The target is Toluene-4-monooxygenase system protein B from Actinomycetes.

Target sequence: MALLPLTALFEGDVLELLIPVDDADSVETVTAAIAHHVVGHRVAHRDAPIRLRHNGNVLDPHATIGASGVGPLDHVEAFYD

Starting antibody Fv, numbered sequentially along each chain: VH: QVQLKQSDAELVKPGASVKISCKASGYTFTNSRMHWVKQKPEQGLDWIGYIDPEDGETKYNEKFKDKVTLTADKSSSTASMHLNSLTSEDSAVYFCKRGGNEYDYWGQGTTLTVSS VL: DILMTQSHKFMSTSVGDRVSITCKASQDVASFLAWYQQKPGRSPKVLIYSASTRHTGVPDRFTGSGSGTDFTLTISNVQSEDLTDYFCQQDYTPPRTFGVGTKLELK

A model of the two together, with the target as the first chain:
């Protein structure tokens, strides 16, 4: 288990986050962590699932973030589907 | 309880236009996209597109973009699908559906029959 | 467009049996795959989403598996009400595309 620092932007937010995650965390878990920081604050709640993309590719929510080709300080974007 | 009530079946002539409506209740209308799906008799399903009632953003399946216009009225919680220049190929059952696959809320379907 | 292929349009089974319906995507859709059930004259119903997550109220005899391009819906202990149509659908990228369906019928 290794620390994986990420930069993250939730679509529609104006502030990019720096978040530490575990490289063994699922994509779903990372996505929820990003959402926790912004939804209900700068980003309105929606009745929709949140997805995560990296370099234009939507990541598999069941995969681990470390196995999804995401490296330290890489940029990820969360968005409502 | 969430409910999507669609307008009644339509019988129309080729070349005409039609509006199929979908009135939502039991949830905050602007919090979910509204999807539309076409089903021809004894055939599979075609995804038409969605509208986001919050800001009016639409996404269309390319095969329908010149046929269909999606609208949403926040004040009546009603999404509408406008079909133009109707032909027999447009005869089908049309469904509205709340949100993505994490939600299982469908309208009852509206049968459109295009007949000369 | 991502083509969704269900190789068997019809499958025969008996009440109490185990049956597996397959679906293949023409390109990788990760886990963004749903299974629908549709009874005659009714709206479709979501059984499984995200490849393997059972929707609320769906009996545990329905199991989804697979990722990427190859997906399976398994129905254990088939009941008479299960003898109807099943569609897979990818929601990885627009246009969202459906398989042509598999009709499960009594042997």

Every structure and binding outcome described here is computed rather than measured.

The first mutant carries heavy p.Ser32Gln, in CDR-H1, where the serine hydrogen-bonds to the backbone of target Asp47. Predicted affinity decreases sharply. The complex has no reliable pose, so its contacts cannot be read, but glutamine may be too long for a spot so close to the target backbone.

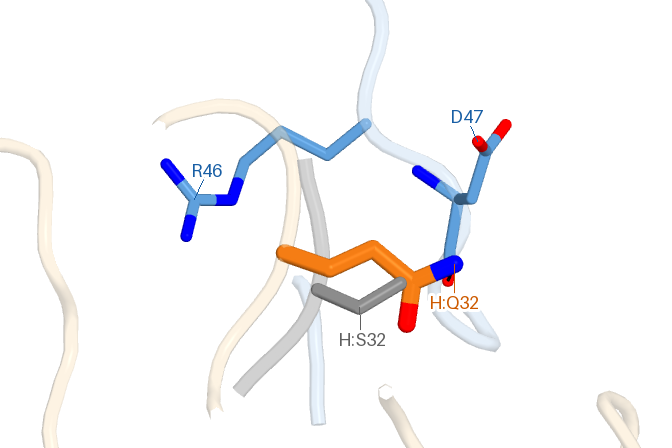
Heavy p.Ser32Gln beside target Arg46 and Asp47, with the old side chain gray, the new one orange and target residues blue. Only one of the repeated predictions is pictured each time, with dashes for its possible hydrogen bonds; the text goes by what most predictions agree on, which may be fewer bonds.

Heavy p.Ser32Leu replaces the same hydrogen-bonding serine with a nonpolar residue. This mutant is predicted to bind far worse than the parent sequence, and again no dependable pose emerges. Glutamine and leucine differ in polarity but are both larger than serine, which suggests limited room.

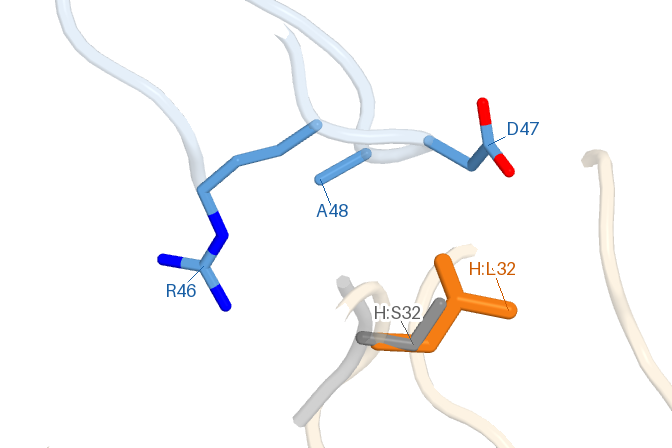
Heavy p.Ser32Leu with target Arg46, Asp47 and Ala48.

In CDR-H3, heavy p.Asn101Ser changes a residue with no consistent target contact. Computed binding goes up, and the edit joins the parent sequence. The serine makes no lasting contact either, while heavy Glu102 now lies near target Asp81, a like charge. These contacts do not explain the gain.

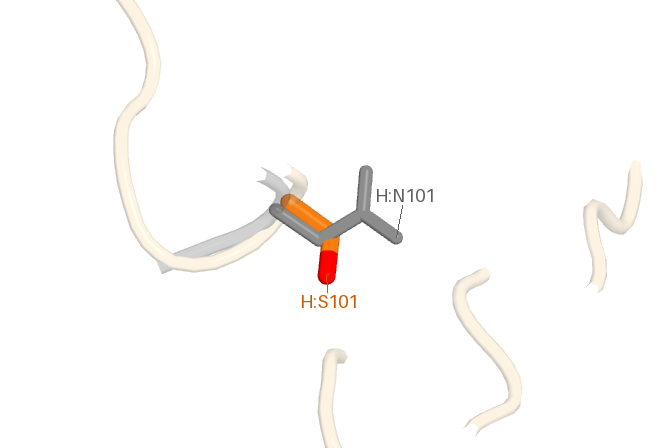
Heavy p.Asn101Ser, with no target residue near enough to draw.

Light p.Phe32Asp removes a CDR-L1 ring that rests against target Arg51, Val58 and Pro61. The modelled interaction gets much weaker, and the binder cannot be placed with confidence. A short, charged side chain is probably a poor substitute for a ring covering valine and proline.

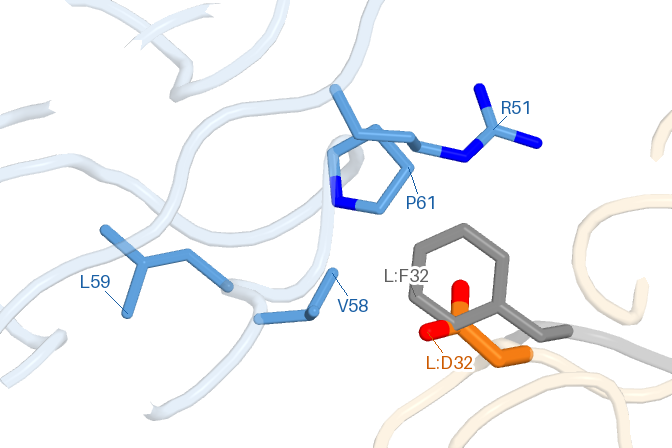
Light p.Phe32Asp among target Arg51, Val58, Leu59 and Pro61.

Heavy p.Gly100Ser adds a side chain at a CDR-H3 position that has no stable hold on the target. Predicted binding is stronger, so the parent sequence now carries both Ser100 and Ser101. The new serine only grazes target Pro49 and Asp81, but its neighbours shift. Heavy Ser101 and Tyr103 settle against Pro49, although Tyr103 loses a hydrogen bond to the target Asp47 backbone, and heavy Glu102 leaves both Pro49 and the like-charged Asp81. Replacing flexible glycine may favor a loop shape that fits better.

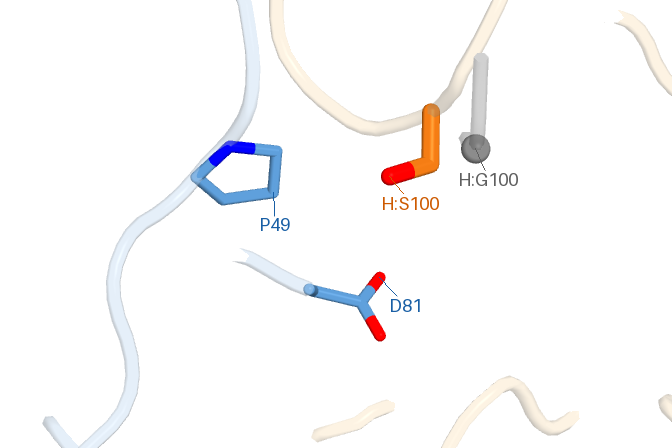
Heavy p.Gly100Ser with target Pro49 and Asp81.

Light p.Ser31Tyr alters a CDR-L1 serine that hydrogen-bonds to target Asp60 and lies against Pro61 and His62. Computed binding goes down steeply. Tyrosine touches the same residues without making the hydrogen bond, and light Ser50 loses its backbone hydrogen bond to target His62. The ring probably disturbs a close polar fit.

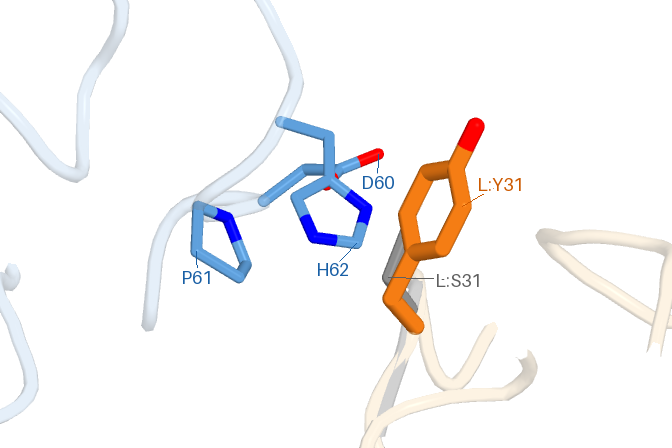
Light p.Ser31Tyr next to target Asp60, Pro61 and His62.

The next mutant has heavy p.Asn31Tyr, in CDR-H1. The asparagine leans on target Arg46 and Asp47, and its backbone hydrogen-bonds to that of Asp47. Predicted affinity is about the same, and the edit is not kept. Tyrosine preserves these contacts and also reaches target His45. A bond between backbones needs no particular side chain, which may explain the tolerance.

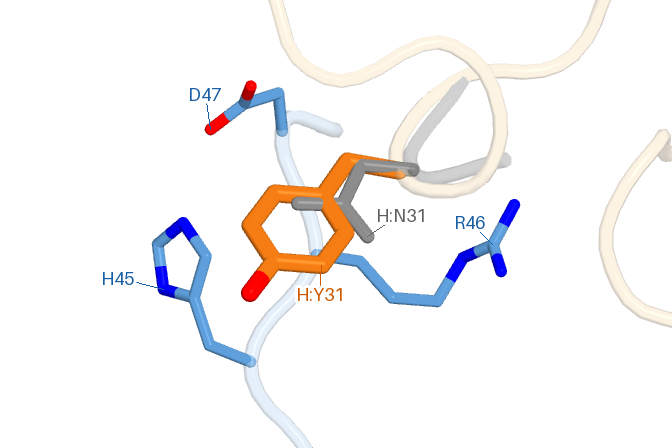
Heavy p.Asn31Tyr with target His45, Arg46 and Asp47.

Heavy p.Tyr103Ala removes the CDR-H3 ring that lies along target Asp47, Ala48 and Pro49. The mutant is predicted to bind much worse. Alanine makes no persistent contact, and new hydrogen bonds from heavy Ser101 to target Asp47 and from heavy Arg33 to the target Asp81 backbone do not compensate. The ring's broad surface seems to be what is missed.

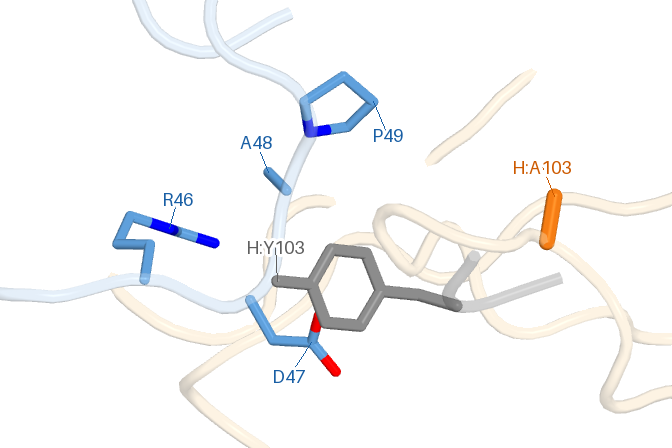
Heavy p.Tyr103Ala facing target Arg46, Asp47, Ala48 and Pro49.

Heavy p.Asn31Phe returns to the asparagine that touches target Arg46 and Asp47. Computed binding holds roughly steady, and the parent sequence keeps asparagine. Like tyrosine, phenylalanine retains the backbone hydrogen bond and extends to target His45. That extra contact appears to be worth little with either ring.

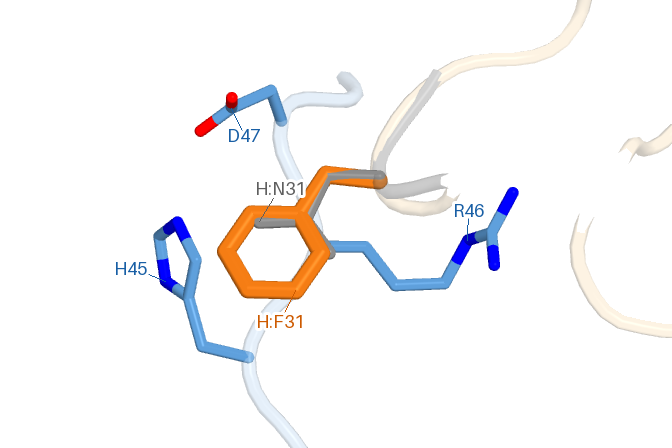
Heavy p.Asn31Phe alongside target His45, Arg46 and Asp47.

With heavy p.Tyr103Leu, an aliphatic side chain replaces the ring covering target Asp47, Ala48 and Pro49. Predicted binding is weaker. Leucine only brushes Asp47, and heavy Ser101 loses its contact with Pro49. The loss is smaller than with alanine, so bulk probably helps, but leucine lacks the ring's reach and flat face.

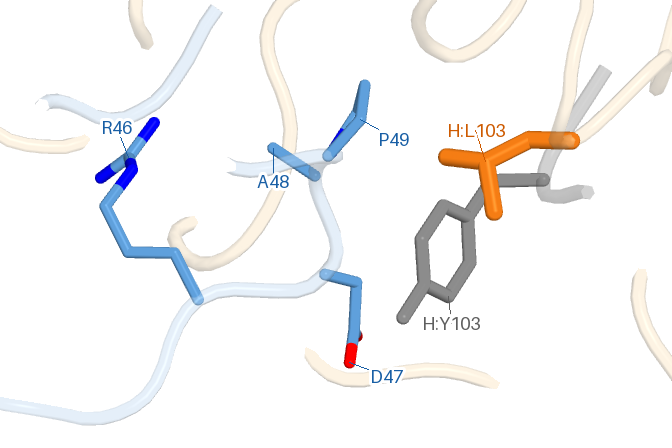
Heavy p.Tyr103Leu with target Arg46, Asp47, Ala48 and Pro49.

Light p.Ser31Gly deletes the side chain that hydrogen-bonds to target Asp60 and touches Pro61 and His62. Predicted affinity decreases. Glycine keeps only a faint contact with Asp60, and a new hydrogen bond from light Thr53 to target His62 does not make up for it. Glycine and tyrosine both lose the bond to Asp60, which points to the value of a small, well-placed hydroxyl.

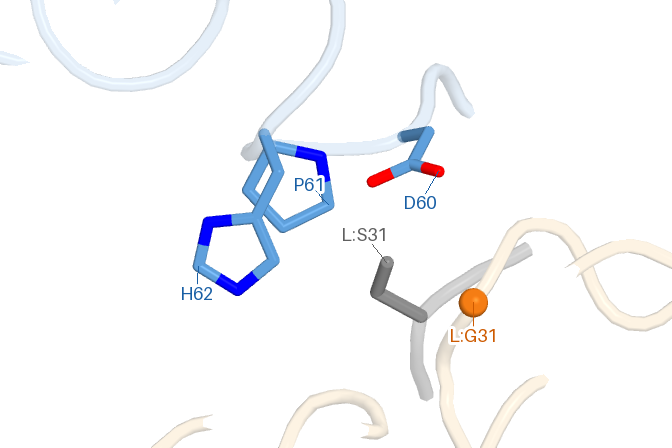
Light p.Ser31Gly near target Asp60, Pro61 and His62.

Heavy p.Tyr103Ser puts a small polar residue where the tyrosine meets target Asp47, Ala48 and Pro49. The modelled interaction gets far weaker. Serine has no sustained contact with the target, and heavy Ser101 again comes away from Pro49. Taken with alanine and leucine, this suggests that the position depends on a large side chain spanning the target loop.

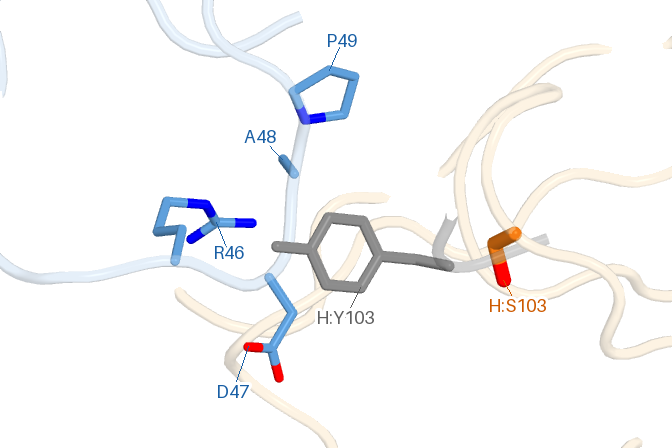
Heavy p.Tyr103Ser opposite target Arg46, Asp47, Ala48 and Pro49.

Heavy p.Arg98Ser changes the CDR-H3 arginine that forms a salt bridge with target Asp47. Computed binding goes down. Serine makes no regular target contact, and heavy Tyr103 slips off target Pro49. The arginine likely supplies a complementary charge and may also help position the tyrosine.

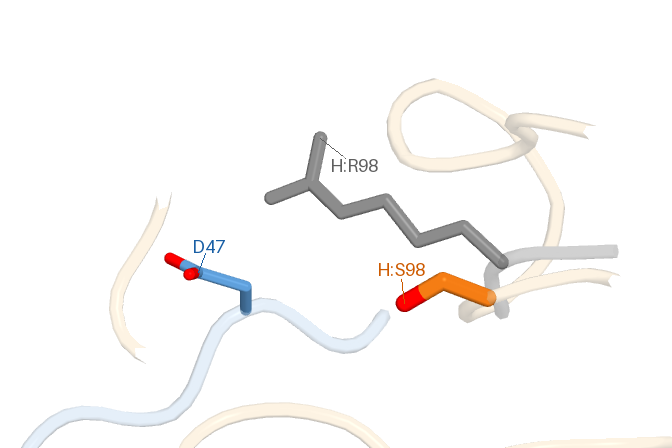
Heavy p.Arg98Ser with target Asp47.

In CDR-H1, heavy p.Thr28Ile replaces a threonine that only skims target Asp47. The mutant is predicted to bind about as well as the parent sequence, which stays as it is. Isoleucine has the same marginal contact, so the position is probably too peripheral for added hydrophobicity to matter.

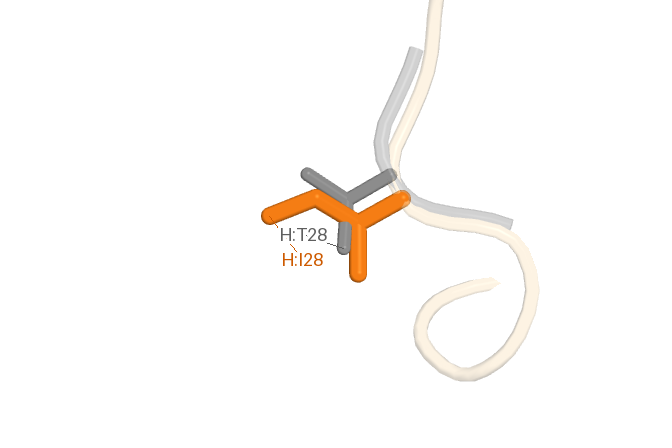
Heavy p.Thr28Ile, with no target residue within drawing distance.

Heavy p.Thr30Leu alters a nearby residue whose backbone hydrogen-bonds to target Arg46. Predicted affinity is essentially unchanged, and threonine stays. Leucine makes the same bond, as expected for a contact that uses the binder's main chain.

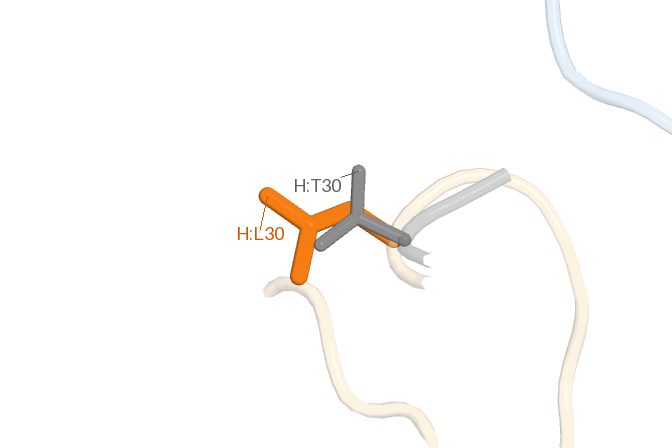
Heavy p.Thr30Leu, with no target residue close enough to show.

Light p.Tyr92Phe takes the hydroxyl off a CDR-L3 ring that lightly touches target Arg51 and Val58. The modelled interaction is about as strong as before, and the edit is not carried forward. Phenylalanine's backbone hydrogen-bonds to Arg51 with no evident benefit, and the tyrosine hydroxyl appears dispensable.

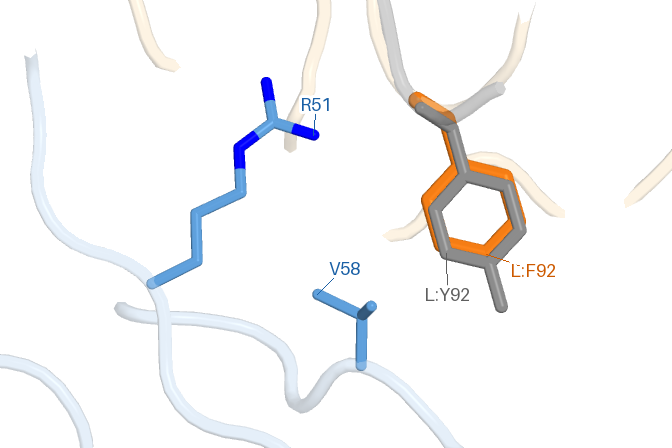
Light p.Tyr92Phe beside target Arg51 and Val58.

Light p.Phe32Glu places an acid where the ring sits against target Arg51, Val58 and Pro61. Predicted binding is much weaker. Glutamate touches Arg51 and forms a salt bridge with it, but loses Val58 and Pro61 and lies near the like-charged target Asp81. Light Ser31 also pulls away from target Pro61 and His62. Together with the aspartate mutant, this suggests that an opposite charge for Arg51 cannot replace the ring's nonpolar surface.

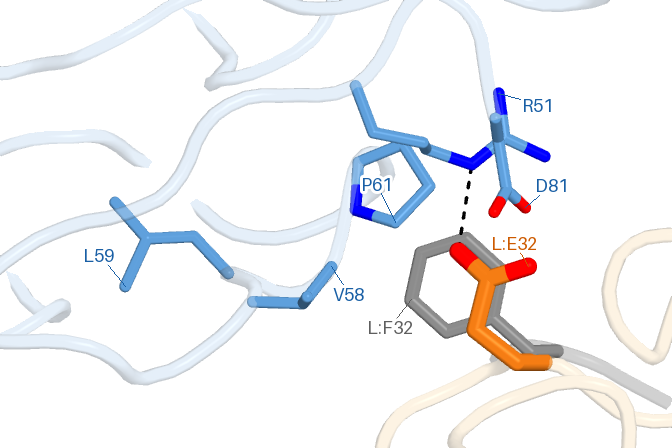
Light p.Phe32Glu among target Arg51, Val58, Leu59, Pro61 and Asp81.

The best design overall carries heavy p.Gly100Ser and heavy p.Asn101Ser. It is predicted to bind far better than the starting antibody, and its interface is modelled with confidence.

Final sequence: VH: QVQLKQSDAELVKPGASVKISCKASGYTFTNSRMHWVKQKPEQGLDWIGYIDPEDGETKYNEKFKDKVTLTADKSSSTASMHLNSLTSEDSAVYFCKRGSSEYDYWGQGTTLTVSS VL: DILMTQSHKFMSTSVGDRVSITCKASQDVASFLAWYQQKPGRSPKVLIYSASTRHTGVPDRFTGSGSGTDFTLTISNVQSEDLTDYFCQQDYTPPRTFGVGTKLELK

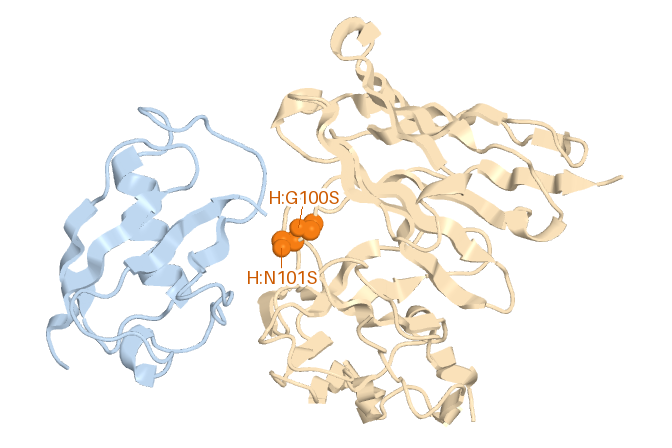
The whole final complex, with the target pale blue, the binder pale orange and the side chains that differ from the start as orange spheres.

The predictions favor a binder that holds the target's Arg46 to Pro49 loop with the heavy chain, and target Arg51 and the Val58 to His62 stretch with the light chain. Each side has an important aromatic ring: heavy Tyr103 along target Asp47, Ala48 and Pro49, and light Phe32 against target Arg51, Val58 and Pro61. Small hydrogen-bonding serines are favored at heavy 32, facing the target Asp47 backbone, and at light 31, facing target Asp60. Heavy Arg98 supplies a positive charge for target Asp47, and serines at heavy 100 and 101 suit CDR-H3, possibly through loop shape.

The model also shows salt bridges from heavy Asp52 to target Arg46, light Asp91 to target Arg51 and light Arg96 to target Asp81, though no mutant tests them. Heavy 28, 30 and 31 and light 92 accept the substitutions tried, without predicted gain. The changes to avoid are enlarging heavy Ser32 or light Ser31, removing the side chain of light Ser31 or the charge of heavy Arg98, shrinking heavy Tyr103, and trading light Phe32 for an acid, even one that makes a salt bridge.